Student: The target is the uncharacterized 8.8 kDa protein from the frd-Gp32 intergenic region of Enterobacteria phage LZ1.

Its sequence: MAKVDIDIVDFEYIEEIIRNRYPELSITSVQDSKFWSIQIVVEGPLEDLTRFMANEYCDGMDSEDAEFYMGLIEQ

The starting design, a 72-residue minibinder: SRERRLERRRLLEEAQRLIVHKAKRNGIEPDLTPEEVAGMSLDEFARWLEESGFPEKDRARAVAAHREVLAQ

Computed backbone of the complex, before any changes:
């Protein structure tokens, strides 16, 4: 099982994407963060979490930012 | 359509995460809400970024992302 601790902005959107497209993943922590963001922890099988991060979270990032965020996945 | 509304939310999330990430990296505290920023024209948004102190490289990326949101 793996996890990632990340900032998001639109919780309802992210929660809906996880529920509908990544049912093996769950949001296990929700905290307000500085500025506009909400810090969440997403947990589940490594393959599913990697897909979520690459396809939903890092989509549109340049390679440097994407590498940084993909590196946040903890096994 | 439902697909278009989901695409707008995806683009908006992406654009606003970028702002959060670059603001935190540069020690900038945004002075507007996400709703206020999302409602800006491209010119207003570019000016807000410059006045807030974002580096030019980050501003160019943020403007491009905001443009995609507005195109929806």
């Amino acid at each position: 099982m793996a996890k990632v601790d990340i900032d998001i902005v639109d919780f309802e959107y992210i929660e809906e994407i996880i529920r509908n497209r990544y049912p093996e993943l769950s949001i296990t922590s929700v905290q307000d963060s500085k500025f506009w963001s909400i810090q969440i922890v997403v947990e589940g099988p490594l393959e599913d979490l990697t897909r979520f991060m690459a396809n939903e979270y890092c989509d549109g990032m340049d390679s440097e930012d994407a590498e940084f965020y993909m590196g946040l996945i903890e096994q | 359509s439902r697909e278009r509304r989901l695409e707008r939310r995806r683009l908006l999330e992406e654009a606003q995460r970028l702002i959060v990430h670059k603001a935190k990296r540069n020690g900038i505290e945004p002075d507007l809400t996400p709703e206020e920023v999302a409602g800006m024209s491209l010119d207003e948004f570019a000016r807000w970024l410059e006045e807030s102190g974002f580096p030019e490289k980050d501003r160019a990326r943020a403007v491009a992302a905001h443009r995609e949101v507005l195109a929806q």

Where do they meet?

Tutor: All structures and binding effects here are computed predictions, not experimental findings. The binder's first helix lies along a surface rich in acidic and aromatic side chains, including target Asp10, Tyr13, Tyr57, Asp59 and Asp65. That helix, the following loop and the next two helices surround Trp36, on a target loop. Residues belong to the binder unless we call them the target's, and the baseline is the best design so far.

Student: Pro30 rests against target Phe35 and Trp36, and Leu32, in the same binder loop, hydrogen-bonds to that tryptophan through its backbone. Is the Pro30Leu, Leu32Ala mutant worse at binding than the start?

Tutor: No, it is predicted to be equivalent, so the start remains the baseline. Leu30 touches the same rings, and Ala32 keeps the hydrogen bond, which needs no particular side chain.

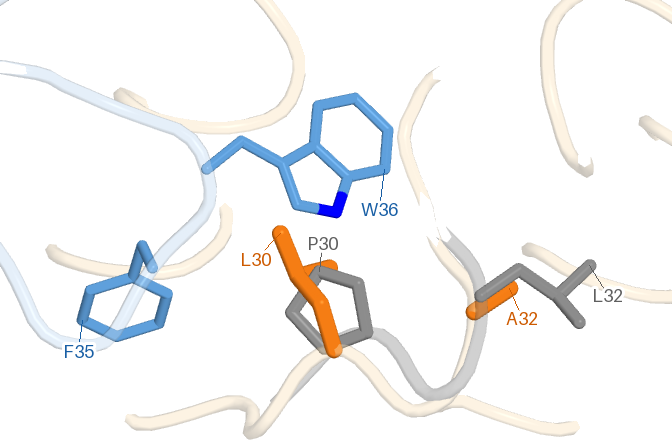
Pro30Leu and Leu32Ala, with old side chains in gray, new ones in orange, and target Phe35 and Trp36 in blue. Only one of the repeated predictions is pictured each time, with dashes for its possible hydrogen bonds; the text follows the consensus of the predictions, so the two can differ.

Student: Lys22 forms a salt bridge with target Asp65. Is Lys22Arg, combined with Pro30Glu beside those rings, an upgrade or a downgrade?

Tutor: A large predicted downgrade. No reliable bound arrangement emerges, so there are no contacts to interpret. A carboxylate may suit that aromatic patch poorly, but either substitution could be responsible.

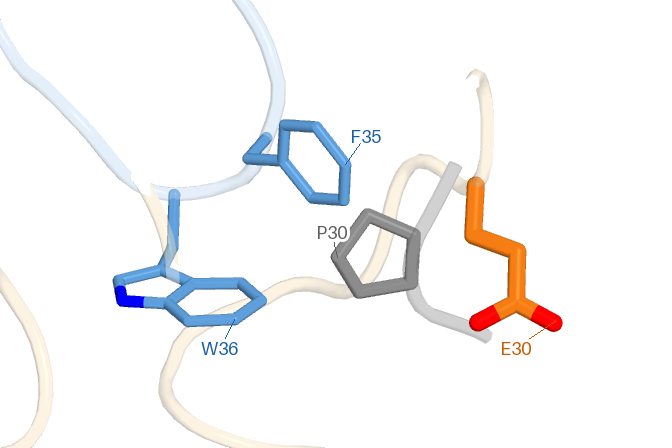
Pro30Glu with target Phe35 and Trp36.

Student: In the first helix, Arg10 touches target Tyr13 and pairs with target Asp59, while Gln16 lies against target Val9 and Trp36. Say whether Arg10Glu with Gln16Phe raises binding.

Tutor: It doesn't; it lowers predicted binding. Phe16 keeps the same neighbors, while Glu10 puts a negative charge near target Asp59. Repulsion is a plausible cause, though the substitutions aren't separated.

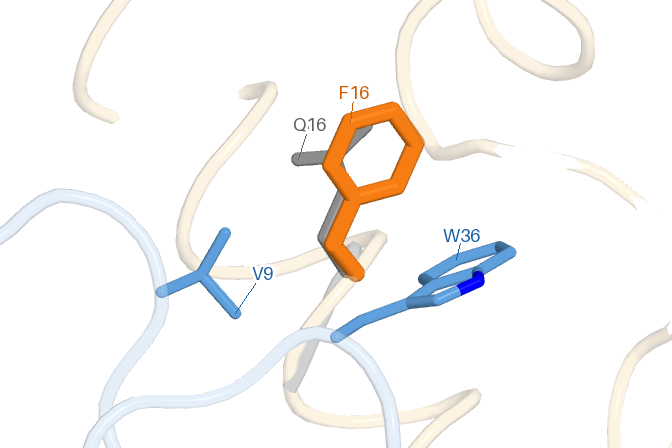
Gln16Phe with target Val9 and Trp36.

Student: Val20 contacts target Trp36 and Ser37, and Pro34, in the second helix, also meets that tryptophan. Would Val20Ile with Pro34Arg be expected to raise or lower binding?

Tutor: Neither; it would likely leave binding unchanged. Ile20 loses target Ser37 and Arg34 reaches target Val9. Both still touch the tryptophan, which may be why little changes.

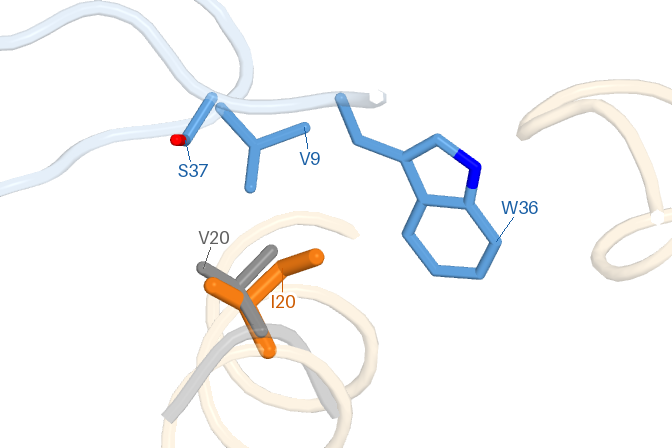
Val20Ile with target Val9, Trp36 and Ser37.

Student: Glu13 hydrogen-bonds to the backbone of target Val9 and Asp10. Lys24 pairs with target Asp7, hydrogen-bonds to target Ser33 and touches target Phe35. Is a mutant with Glu13Gln, Lys24Arg and, again, Gln16Phe worse than the baseline?

Tutor: Yes, it is predicted to be far worse. The binder cannot be placed on the target with confidence, so contacts can't tell us which substitution matters.

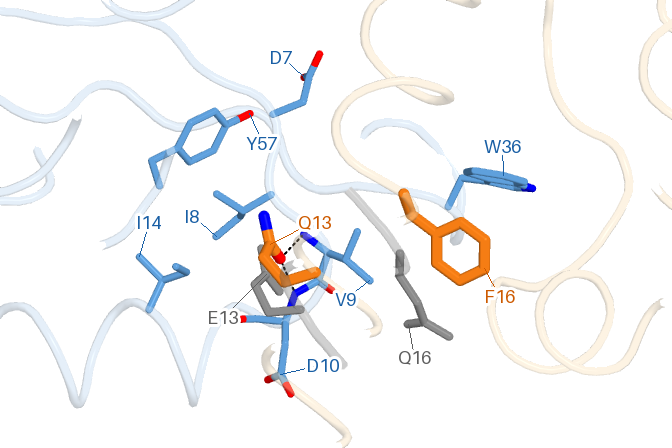
Glu13Gln and Gln16Phe with target residues including Val9, Asp10 and Trp36.

Student: Arg17 lies against target Ile8 and Tyr57 and hydrogen-bonds to that tyrosine's backbone. Is Arg17Met, with Lys24Leu at the position facing target Asp7, an upgrade or a downgrade?

Tutor: A predicted downgrade. Met17 touches target Asp7, Ile8 and Val9, and Leu24 touches target Lys34 and Phe35, but the polar bonds of both positions are gone. Nonpolar contact probably cannot replace them on this acidic surface.

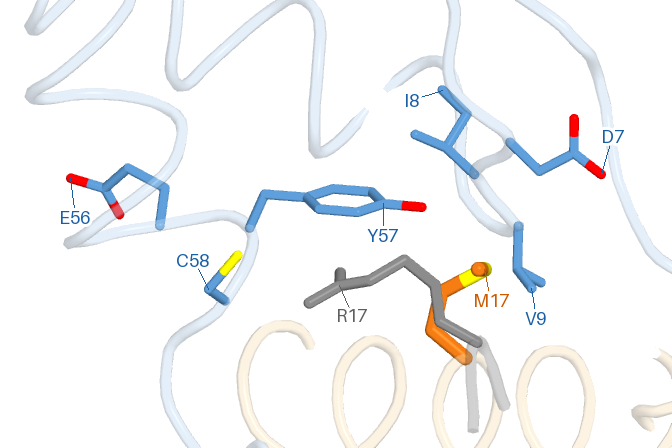
Arg17Met with target residues including Asp7, Ile8, Val9 and Tyr57.

Student: Pro30 and Pro34 both contact target Trp36, while Thr33 only grazes it. Say whether Pro30Leu, Thr33Ser and Pro34Lys together raise binding.

Tutor: They do in the prediction, and all three enter the baseline. Leu30 keeps both aromatic contacts, Ser33 stays marginal, and Lys34 adds target Val9. Elsewhere, Arg25 gains a salt bridge to target Asp65. These additions may help, but the Val20Ile, Pro34Arg mutant has them too without benefit, so the explanation is incomplete.

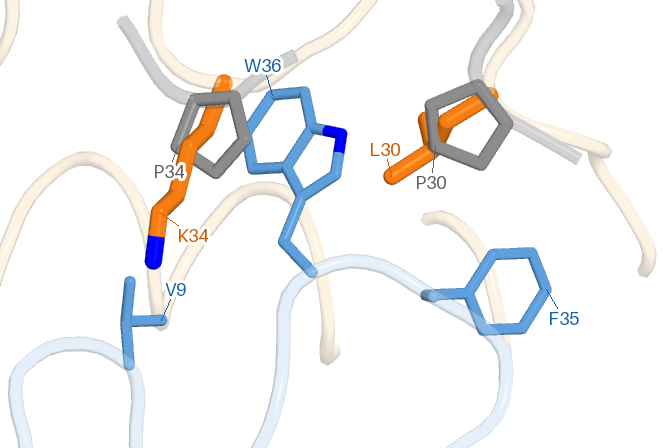
Pro30Leu and Pro34Lys with target Val9, Phe35 and Trp36.

Student: Glu14 sits near target Asp59, a like charge. Is Glu14Arg, with Leu32Ala at the backbone link to target Trp36, an upgrade or a downgrade?

Tutor: A slight predicted upgrade, and both are carried forward. Arg14 forms a salt bridge with target Asp59 and touches target Gly60, while Ala32 keeps its hydrogen bond. Turning repulsion into attraction is a likely reason, although the alanine may contribute.

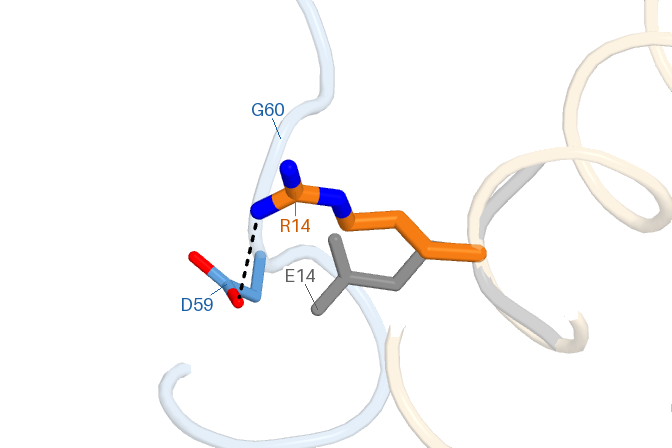
Glu14Arg with target Asp59 and Gly60.

Student: Glu7 has no lasting target contact. Arg61, in the fourth helix, pairs with target Asp62 and Asp65 and hydrogen-bonds to the backbone of target Gly60. Is the Glu7Arg, Arg61Ser mutant worse at binding?

Tutor: Yes, slightly, by prediction. Neither new residue engages the target steadily, which suggests that positive charge is more useful where it reaches an acidic partner.

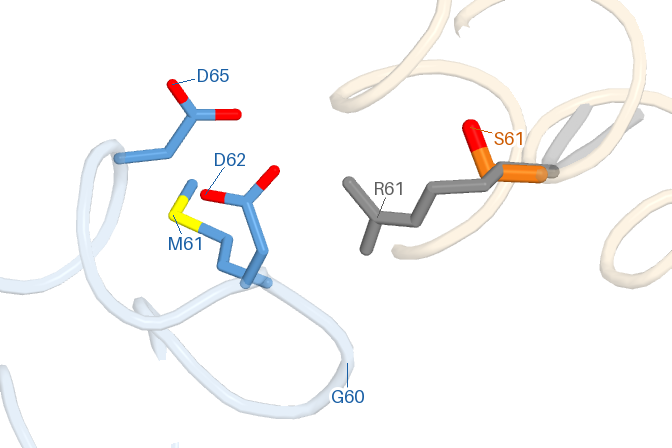
Arg61Ser with target Gly60, Met61, Asp62 and Asp65.

Student: Arg9 pairs with target Asp10 and Glu12 and leans on target Tyr13; Lys24 meets target Asp7 and Phe35. Is Arg9Val with Lys24Arg an upgrade or a downgrade?

Tutor: A downgrade in modelled binding. Val9 keeps only the tyrosine. Arg24 retains the salt bridge and exchanges target Phe35 for target Ser33 and Lys34. The cost could come from valine, which lacks charge and favors helices less, or from the bulkier arginine.

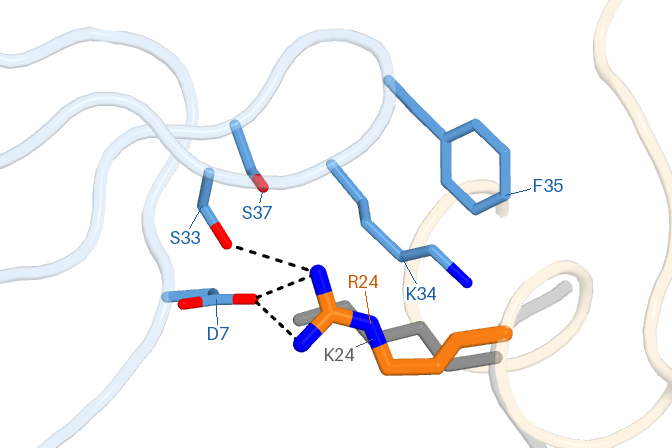
Lys24Arg with target Asp7, Ser33, Lys34, Phe35 and Ser37.

Student: Ile19 touches target Trp36, and His21 hydrogen-bonds to target Tyr57 and Tyr69. Say whether Ile19Met with His21Phe raises binding.

Tutor: It doesn't; computed binding falls. Met19 still meets the tryptophan, and Phe21 lies against target Asp65, Phe68 and Tyr69 but cannot make histidine's hydrogen bonds. That loss may matter, as may the salt bridges that Arg61 loses.

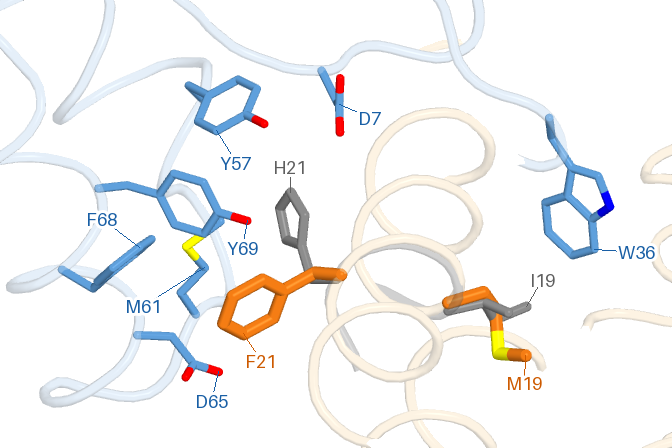
His21Phe and Ile19Met with target residues including Trp36, Tyr57, Phe68 and Tyr69.

Student: Glu13 holds the target backbone, and His21 those two tyrosines. Would Glu13Gln with His21Arg be expected to raise or lower binding?

Tutor: Lower it, most likely, and by a lot. Gln13 keeps the backbone bonds but loses target Ile14. Arg21 trades its tyrosine hydrogen bonds for a salt bridge to target Asp65, while Lys22 and Arg61 lose theirs to that residue. Arginine may displace useful partners, and neutral glutamine may accept hydrogen bonds more weakly than glutamate.

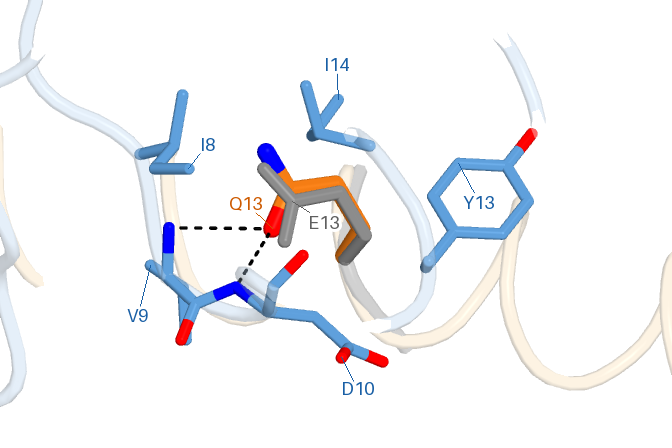
Glu13Gln with target Ile8, Val9, Asp10, Tyr13 and Ile14.

Student: Arg9 pairs with target Asp10 and Glu12, and Lys22 with target Asp65. Is the Arg9Leu, Lys22His mutant worse than the baseline?

Tutor: No, it is predicted to be equivalent, and the baseline stays. Leu9 rests on target Tyr13, and His22 only brushes the aspartate. Those salt bridges seem dispensable, so lost charge alone probably doesn't explain the mutant containing Arg9Val.

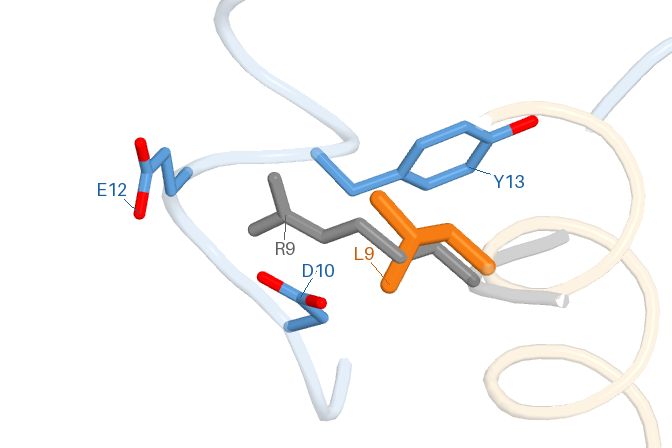
Arg9Leu with target Asp10, Glu12 and Tyr13.

Student: Leu6 scarcely reaches target Tyr13 and Glu16. Is Leu6Trp, with Glu13Leu and His21Ile at those two hydrogen-bonding positions, an upgrade or a downgrade?

Tutor: An expected downgrade. Trp6 lies against target Tyr13, Glu16 and Ile17, Leu13 against target Val9, Asp10 and Tyr13, and Ile21 against target Met61 and Tyr69. The added nonpolar contact apparently fails to repay the hydrogen bonds lost at positions 13 and 21.

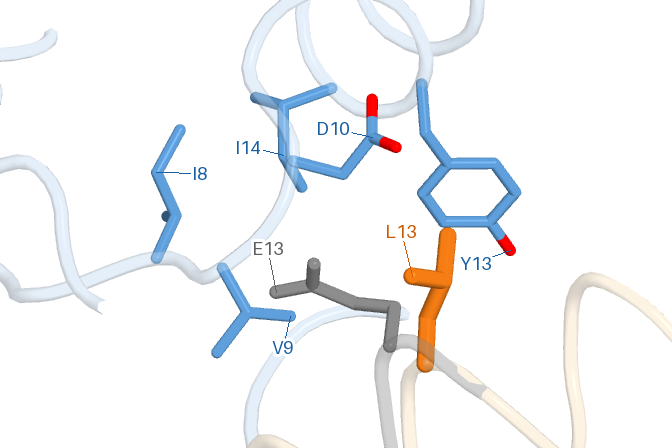
Glu13Leu with target Ile8, Val9, Asp10, Tyr13 and Ile14.

Student: His21 bonds to target Tyr57 and Tyr69, whereas Ala60, in the fourth helix, has no regular target partner. Say whether His21Gln with Ala60Glu raises binding.

Tutor: It does, slightly, in the prediction, and both join the baseline. Gln21 hydrogen-bonds to target Tyr57 and touches target Tyr69. Glu60 makes no steady contact, but Lys57 gains a salt bridge to target Asp62. That bridge may help, with glutamine preserving a polar fit, though neither substitution can take sole credit.

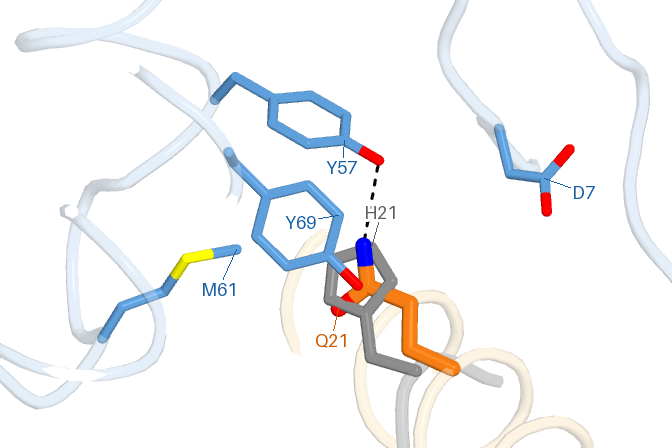
His21Gln with target Asp7, Tyr57, Met61 and Tyr69.

Student: Lys24 now pairs with target Asp7 and hydrogen-bonds to target Ser33 and Ser37, while Leu30 and Lys34 touch target Trp36. Would Lys24Glu, Leu30Pro and Lys34Pro be expected to raise or lower binding?

Tutor: Neither; predicted binding is about the same, so they aren't adopted. The prolines keep the aromatic contacts, while Glu24 loses lysine's bonds and sits near the aspartate's like charge. The contacts don't explain why this is tolerated.

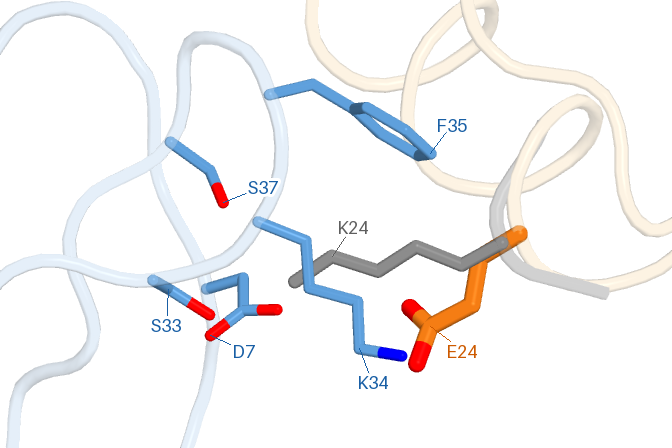
Lys24Glu with target Asp7, Ser33, Lys34, Phe35 and Ser37.

Student: Ser41, in a loop, and Glu51, in the third helix, lack stable target contacts. Is the Ser41Thr, Glu51Asp mutant worse at binding?

Tutor: No, it is computed to be equivalent, and the baseline stands. Both substitutions are conservative and remain off the interface, which probably explains it.

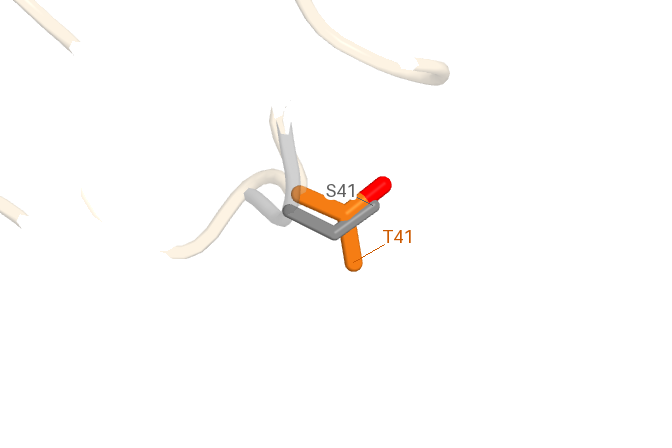
Ser41Thr, with no target residue near enough to show.

Student: Gln16 lies against target Val9 and Trp36, and Glu44, in the third helix, has no consistent contact. Is Gln16Leu with Glu44Gln an upgrade or a downgrade?

Tutor: Neither; a predicted sideways move, which isn't kept. Leu16 touches the same residues and Gln44 stays uninvolved, suggesting that position 16 doesn't need its amide.

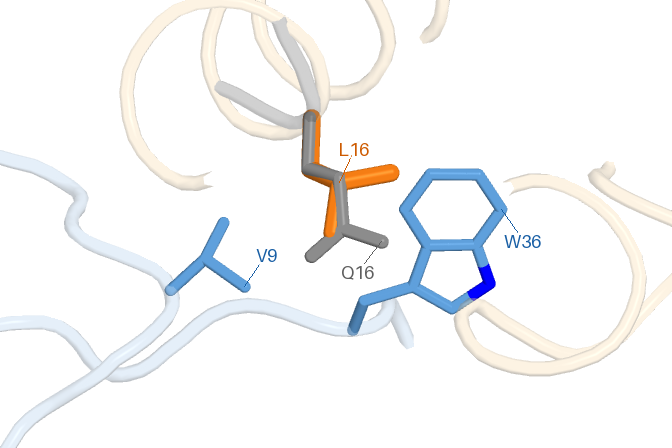
Gln16Leu with target Val9 and Trp36.

Student: Which design is best overall?

Tutor: The one carrying Glu14Arg, His21Gln, Pro30Leu, Leu32Ala, Thr33Ser, Pro34Lys and Ala60Glu. It is predicted to bind far better than the start, with a confidently modelled interface.

Its sequence: SRERRLERRRLLERAQRLIVQKAKRNGIELDASKEEVAGMSLDEFARWLEESGFPEKDRERAVAAHREVLAQ

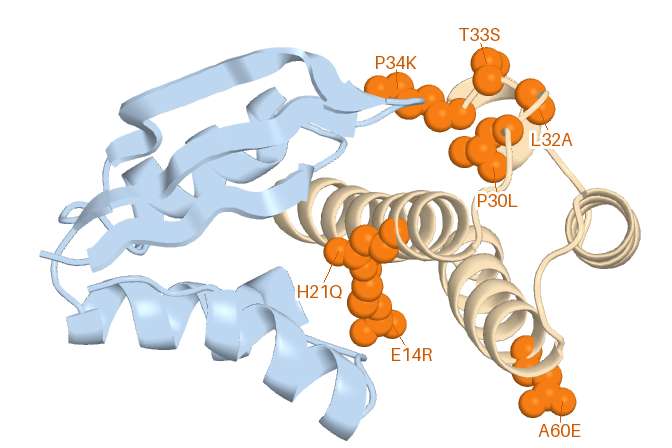
The final complex, with the target in pale blue, the binder in pale orange, and side chains that differ from the start as orange spheres.

Student: What does this target want from a binder?

Tutor: The predictions favor positive side chains facing its acidic patches: Arg10 and Arg14 at target Asp59, and Arg25, Lys57 and Arg61 around target Asp62 and Asp65. They also favor hydrogen bonding along the first helix, from Glu13 and Arg17 to the target backbone, and from glutamine or histidine at position 21 to the target tyrosines. The best design surrounds target Trp36 with largely nonpolar contacts from Ile19, Val20, Leu30, Val37 and Trp48, plus a backbone hydrogen bond from Ala32.

Positions 9, 16, 22 and 24 tolerate some substitutions, and changes away from the interface alone show no gain. The predictions argue against acids facing target Asp59, replacing Glu13, removing Arg17 or Arg61, and putting arginine or a nonpolar residue at position 21. Because every mutant combines substitutions, each of these preferences remains an inference.